# A nanobody against the ParE protein of Bacteroidales

## The starting design and how it sat

The target was plasmid stabilization system protein ParE from Bacteroidales, possibly a single domain of it. All structures and binding effects described here were computed, not measured in a laboratory.

Target sequence: MKIKFLIAAEEHLEDIYNSIAGTNEHAAVRLYNDFLDEIDRLRDFPLMAAVEPVLINEPQIFRGLIVKHNYKVIYYIKGDTVYIAAIWDCRQDPKTNRKKIK

Starting nanobody sequence: QVQLQESGGGLVQPGGSLRLSCAASGRTFGLRIFSWFRQAPGKEREFVATADFARGSTFYADSVQGRFTVSRDNAKNTVYLQMNSLKPEDTAVYYCAIKRNEYFPDNGEYWGQGTQVTVSS

A model of the two together, with the target as the first chain:
């Protein structure tokens, strides 16, 4: 499978990175690498994450890959490509997280 | 924009060593592949070495295998080229180049201005 970030998902991950890098760049770099290590697994196992119940009524079938306990990578599959659509912080209100899907 | 600053070039005798640095600054999020290229006078630019940030792997051109080592400092967005057992044919301007991760929509390539390495008696 190919992997592609939608622009919004890249911005979500960059915002998380920058929020940490201001005080601890080593930790920000490690978290970034942890995200990409888990996302890389979707190349071989695109169905590994469960369908996201919060998005059941959306036109796409969204799946949520949990990363580092507190984050969820929201993705869907189209053709030979896994599209990374958003990064949710699971500690935030579900309505706020839903707004990150476009 | 990403800005690249190479350093560490100079004049060295055959058999000597130099360590080149490539420091990235600006928007450094998502940088993945740091590569070294070189260009001797009158020749085309040639690949020397690469470091893949995400996978922790390195690759070398046959002409430098076993003599050159790429390393990186992810915390500083800095890549190093350790050049040992230098030969006159290693004389060139050395360039670093950086690619963003191919998963991102903006996965452009950035180049430094180069640093001169001269190996002569």
């Amino acid at each position: 499978m190919k992997i592609k970030f939608l622009i919004a998902a890249e911005e979500h991950l960059e915002d998380i990175y920058n929020s940490i890098a201001g005080t601890n760049e080593h930790a920000a770099v490690r978290l970034y690498n942890d995200f990409l290590d888990e996302i890389d697994r979707l190349r071989d196992f695109p169905l590994m994450a469960a369908v996201e119940p919060v998005l059941i009524n959306e036109p796409q079938i969204f799946r949520g890959l949990i990363v580092k306990h507190n984050y969820k990578v929201i993705y869907y599959i189209k053709g030979d490509t896994v599209y990374i659509a958003a990064i949710w912080d699971c500690r935030q209100d579900p309505k706020t997280n839903r707004k990150k899907i476009k | 924009q990403v800005q690249l600053q190479e350093s560490g070039g100079g004049l060295v005798q055959p058999g000597g060593s130099l360590r080149l640095s490539c420091a990235a600054s600006g928007r450094t999020f998502g940088l993945r592949i740091f590569s070294w290229f070189r260009q001797a006078p009158g020749k085309e630019r040639e690949f020397v070495a690469t470091a893949d940030f995400a996978r922790g792997s390195t690759f070398y051109a046959d002409s430098v295998q076993g003599r050159f080592t790429v390393s990186r400092d992810n915390a500083k967005n800095t890549v190093y080229l350790q050049m040992n057992s230098l030969k006159p044919e290693d004389t060139a301007v050395y360039y670093c180049a950086i690619k963003r991760n191919e998963y991102f929509p903006d996965n452009g390539e950035y180049w430094g201005q180069g640093t001169q390495v001269t190996v002569s008696s």

Residues are numbered sequentially along each chain, without an antibody numbering scheme.

The nanobody lay across a largely helical surface edged by a strand. In CDR3, Tyr103, Phe104 and Pro105 gathered around target Phe5, while Arg100 formed a salt bridge with target Glu10. In CDR1, Arg27 paired with target Glu10 and Glu14, and Phe29 rested against target Leu13, Glu14, Tyr17 and Tyr32.

## The strand edge and CDR1

The first candidate changed glycine 30 to alanine, alanine 54 to glycine and tyrosine 103 to phenylalanine, and was predicted to bind far more weakly. It could not be placed reliably on the target. Binder Tyr103 had hydrogen-bonded to target Asp40, which a phenylalanine side chain cannot do, but the swaps in CDR1 and CDR2 may also have contributed.

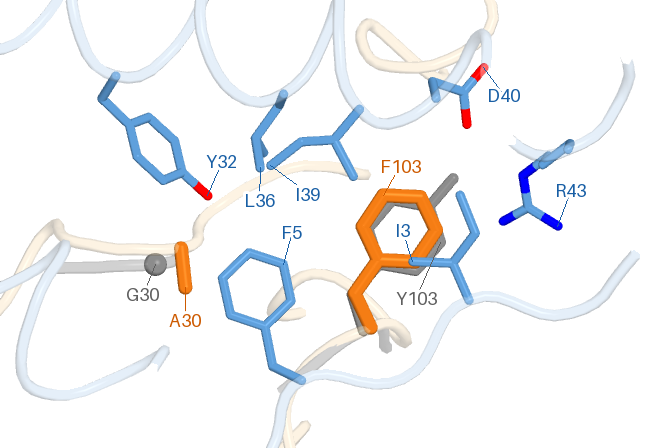
Tyrosine 103 to phenylalanine and glycine 30 to alanine near target Phe5, Tyr32 and Asp40, with old side chains gray, new ones orange and target residues blue. Dashes in these pictures mark polar contacts in a single prediction; the text counts only contacts that most of the models share.

Swapping threonine 28 to asparagine in CDR1 raised predicted affinity. The threonine had made no lasting contact, whereas the asparagine hydrogen-bonded to target Glu14 and Asn18, as suits an amide that both donates and accepts. The nanobody also repositioned: its Arg27 lost its salt bridges, Leu31 met target Tyr17 and Tyr32, and Ala54 reached target Tyr32. This became the best design so far.

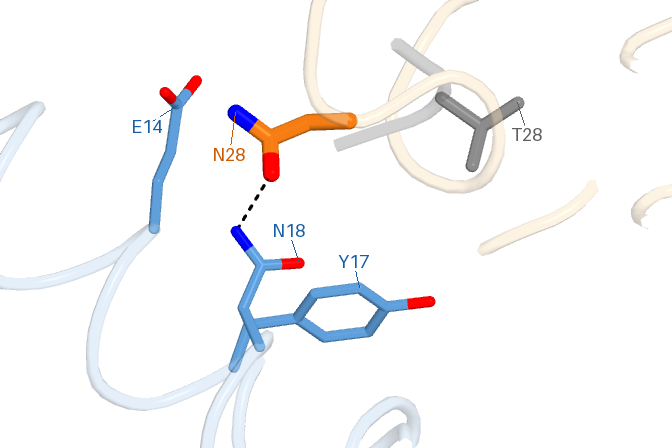
Threonine 28 to asparagine beside target Glu14, Tyr17 and Asn18.

## Around target Leu36 and the acidic residues

With asparagine 101 changed to serine, the nanobody was expected to be a weaker binder. This CDR3 asparagine had grazed target Tyr32 and Leu36, and the shorter serine apparently fell short of both. Binder Phe104 also lost touch with target Leu13.

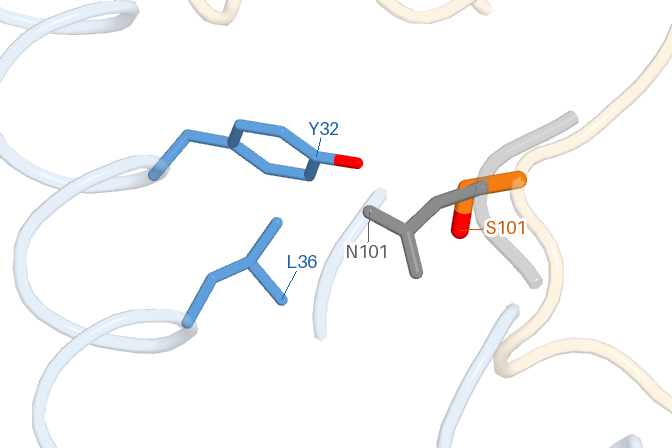
Asparagine 101 to serine near target Tyr32 and Leu36.

Predicted affinity fell sharply for a candidate combining leucine 31 to valine, arginine 55 to lysine and arginine 100 to tyrosine. The nanobody moved, and none of the new residues held a contact. Gone were Leu31's contacts with target Tyr17 and Tyr32, Arg100's salt bridge to target Glu10, and the links from CDR2's Arg55 to target Asn33, Leu36 and Asp37. No single swap could be blamed.

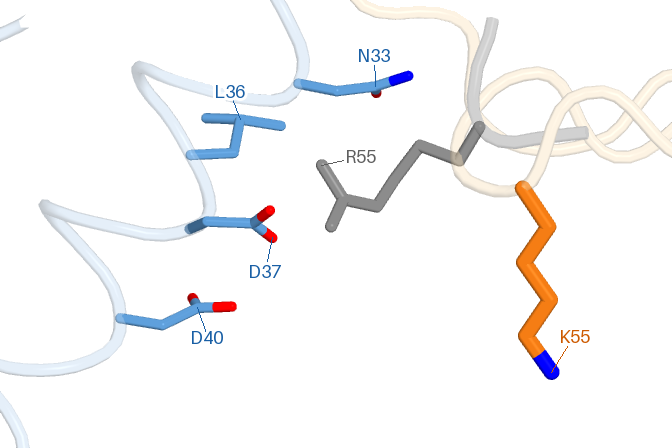
Arginine 55 to lysine near target Asn33, Leu36, Asp37 and Asp40.

Changing arginine 32 to tyrosine, asparagine 101 to histidine and aspartate 106 to asparagine left predicted affinity about level, and the swaps were not kept. Binder His101 leaned against target Leu36, but position 32 in CDR1 gave up its salt bridge to target Glu14, so a gain and a loss may have cancelled. Position 106 stayed clear of the target.

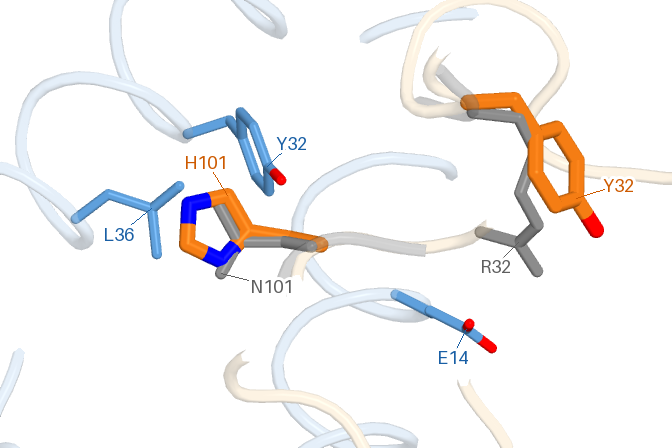
Asparagine 101 to histidine and arginine 32 to tyrosine near target Glu14, Tyr32 and Leu36.

A swap of arginine 100 to asparagine was predicted to bind much more weakly, and no dependable arrangement of the complex emerged. A short, neutral amide cannot replace the salt bridge to target Glu10, which suggests that this pairing helped anchor CDR3.

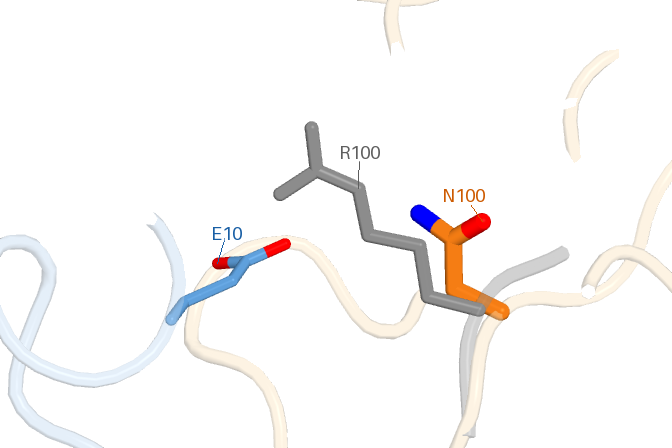
Arginine 100 to asparagine beside target Glu10.

## Loop contacts along the target helices

A candidate with arginine 27 to asparagine, asparagine 28 to proline and leucine 31 to methionine was expected to be a far weaker binder. Its position on the target was uncertain. Proline cannot reproduce Asn28's hydrogen bonds to target Glu14 and Asn18, and may have distorted CDR1. Arg27 had only brushed target Asn18, while Leu31 had lain against the target's tyrosines, but the effects could not be separated.

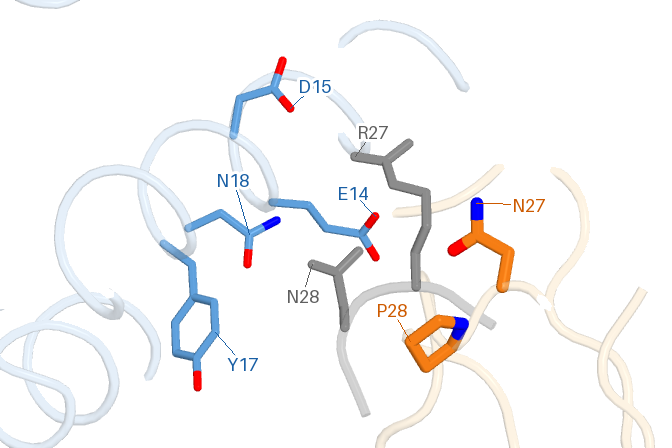
Asparagine 28 to proline and arginine 27 to asparagine, overlaid on the earlier design's pose, near target Glu14, Tyr17 and Asn18.

On its own, asparagine 101 to histidine was predicted to bind more tightly, and it was carried forward. The larger, flat ring settled against target Leu36, which asparagine had only skimmed and serine had missed. This suggests that the accompanying swaps at 32 and 106 had masked its benefit earlier.

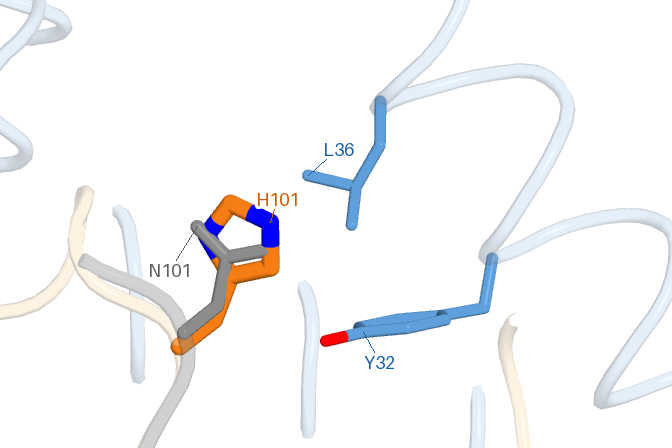
Asparagine 101 to histidine beside target Tyr32 and Leu36.

Replacing glycine 30 with valine left predicted affinity essentially unchanged, so the glycine stayed. Glycine had been in faint contact with target Tyr17, while valine found a hydrophobic partner in target Val29. However, binder Asn28 traded its hydrogen bonds to target Glu14 and Asn18 for contact with Tyr17, possibly an even exchange.

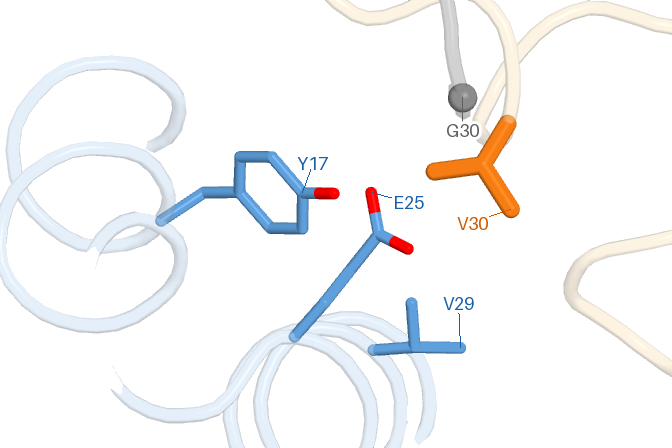
Glycine 30 to valine near target Tyr17, Glu25 and Val29.

## The aromatic patch and the CDR2 edge

Predicted affinity dropped steeply when phenylalanine 104 was changed to isoleucine, and the nanobody had no convincing placement. The ring had sat among target Phe5, Glu10, Leu13 and Tyr32. Isoleucine is hydrophobic too, but its smaller, branched shape probably could not fill that space.

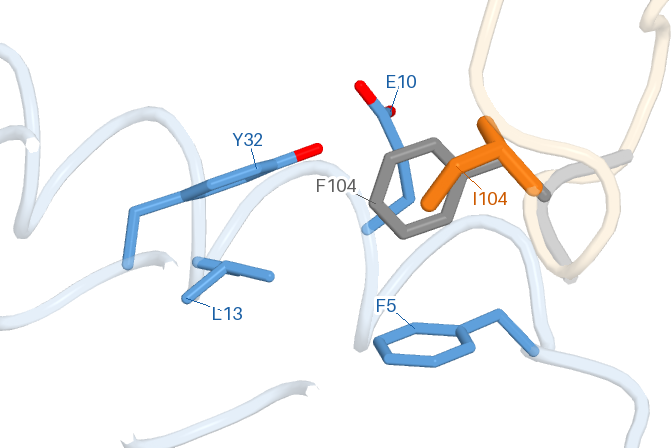
Phenylalanine 104 to isoleucine among target Phe5, Glu10, Leu13 and Tyr32.

The candidate carrying arginine 55 to tyrosine was expected to be a much weaker binder. Arginine had hydrogen-bonded to target Asn33, lain along Leu36 and formed salt bridges with Asp37 and Asp40, whereas tyrosine only grazed Asn33 and Asp37. The nanobody shifted and its Asn28 lost its hydrogen bonds. This acidic patch appears to suit arginine's reach and charge.

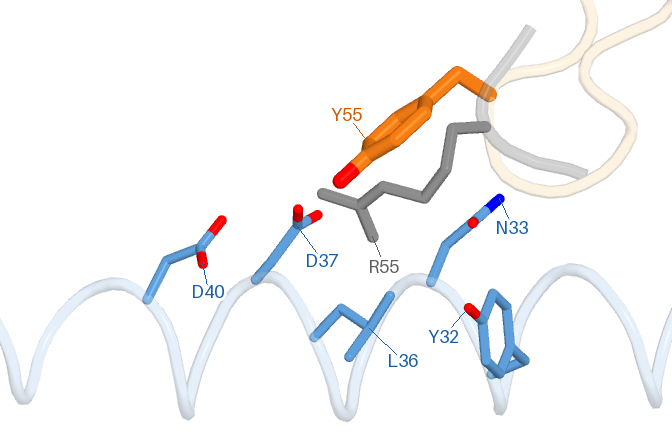
Arginine 55 to tyrosine near target Asn33, Leu36, Asp37 and Asp40.

Changing aspartate 106 to asparagine in CDR3 lowered predicted affinity. Neither residue held on to the target, so the contacts do not explain the result.

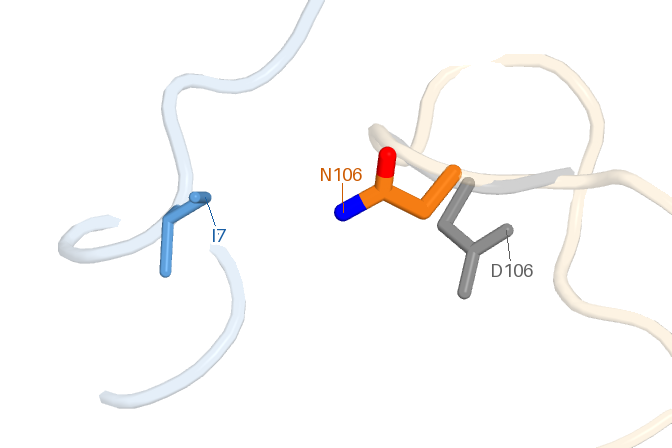
Aspartate 106 to asparagine near target Ile7.

With alanine 54 swapped to serine, the nanobody was predicted to bind far more weakly. Serine still touched target Tyr32, but the backbone hydrogen bond to target Asn33 disappeared. The binder also lost links from Asn28 to target Asn18, Arg32 to target Glu14 and Arg55 to target Asp40. The added hydroxyl may have unsettled a snug fit.

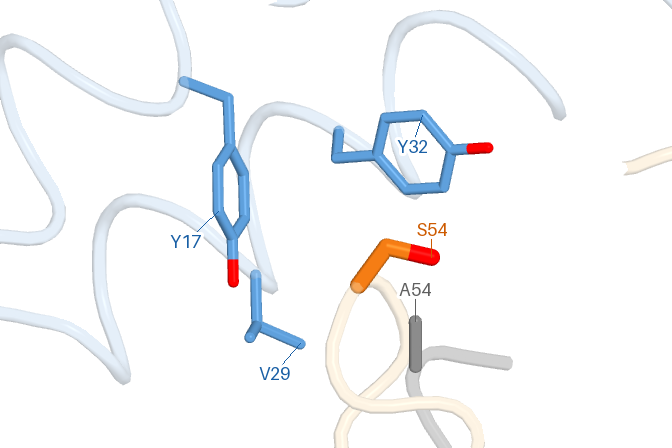
Alanine 54 to serine near target Tyr17, Val29 and Tyr32.

## CDR1 and positions outside the contact surface

Predicted affinity held roughly steady for leucine 31 to isoleucine, which was not adopted. Both side chains lay against target Tyr17 and Tyr32, suggesting that either hydrophobic shape fits. Binder Asn74 lost a hydrogen bond to target Glu25 at no evident cost.

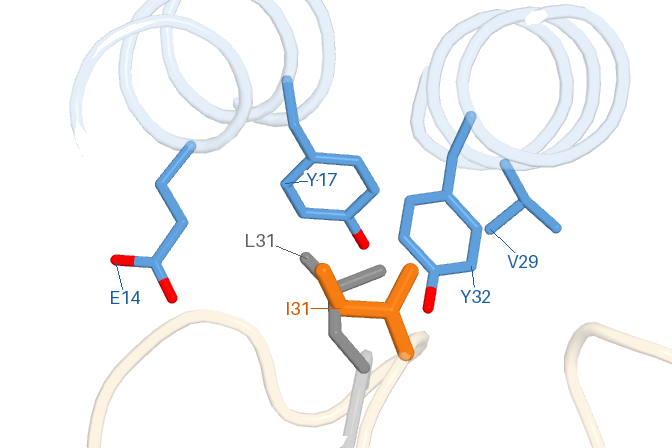
Leucine 31 to isoleucine beside target Tyr17 and Tyr32.

A candidate combining glycine 30 to valine, aspartate 52 to asparagine and lysine 99 to arginine was expected to be a stronger binder, and became the best design so far. Val30 again met target Val29, and binder Asn28 left target Glu14 for Tyr17. Positions 52 (CDR2) and 99 (CDR3) made no lasting contact before or after. Because valine alone had made no difference, at least one of the other swaps probably mattered. Removing a negative charge might help against this acidic face, but the contacts do not settle it.

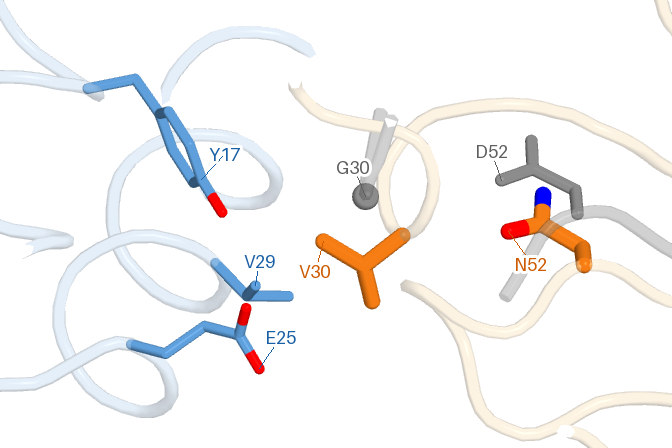
Glycine 30 to valine and aspartate 52 to asparagine, with target Tyr17, Glu25 and Val29.

On this background, aspartate 106 to asparagine left predicted affinity about the same and was not kept. The position again stayed away from the target, although binder Asn28 lost its hydrogen bond to target Asn18.

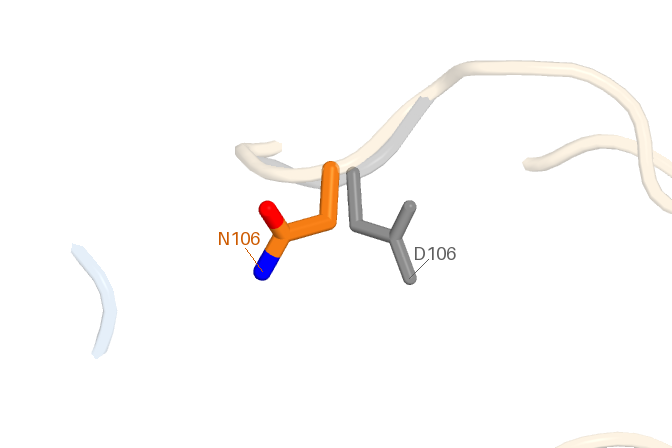
Aspartate 106 to asparagine, with no target residue close enough to be drawn.

## The resulting complex

The best design overall carried threonine 28 to asparagine, glycine 30 to valine, aspartate 52 to asparagine, lysine 99 to arginine and asparagine 101 to histidine. It was predicted to bind far more tightly than the starting design, with a confidently modelled interface.

Final sequence: QVQLQESGGGLVQPGGSLRLSCAASGRNFVLRIFSWFRQAPGKEREFVATANFARGSTFYADSVQGRFTVSRDNAKNTVYLQMNSLKPEDTAVYYCAIRRHEYFPDNGEYWGQGTQVTVSS

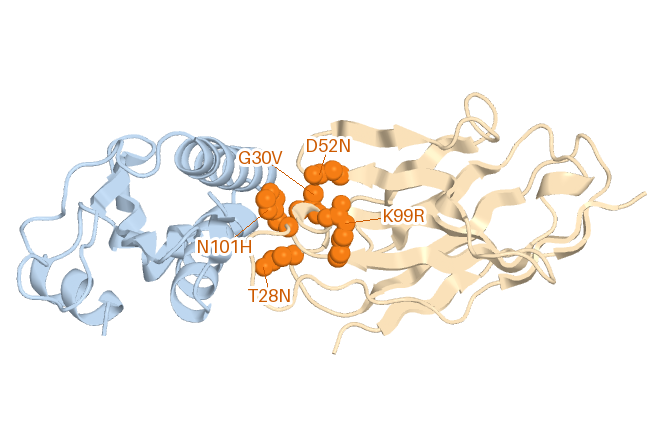
The whole final complex, with the target pale blue, the binder pale orange and side chains that differ from the start as orange spheres.

## What this target wants from a binder

The predictions favored a hydrophobic CDR3 centre. Phe104 filled the patch around target Phe5, Leu13 and Tyr32, flanked by Pro105 and by Tyr103, which hydrogen-bonded to the target's Phe5 backbone and to Asp40. Histidine at 101 supplied the reach to cover target Leu36.

Around that centre, they favored arginines facing acids: Arg100 at target Glu10 and Glu14, and Arg55 at target Asp37. Framework Arg72 also paired with target Glu25, though it was never varied. Small, nonpolar Ala54 suited the close approach to target Asn33. In CDR1, the preference was for asparagine at 28 near target Asn18, and leucine or isoleucine at 31 against the target's tyrosines. Val30, Asn52 and Arg99 helped as a group.

The predictions argued against neutral replacements for Arg55 or Arg100, isoleucine at 104, and serine at 54 or 101. Asparagine at 106 offered no gain. Proline at 28 and phenylalanine at 103 call for caution, although each appeared only alongside other swaps.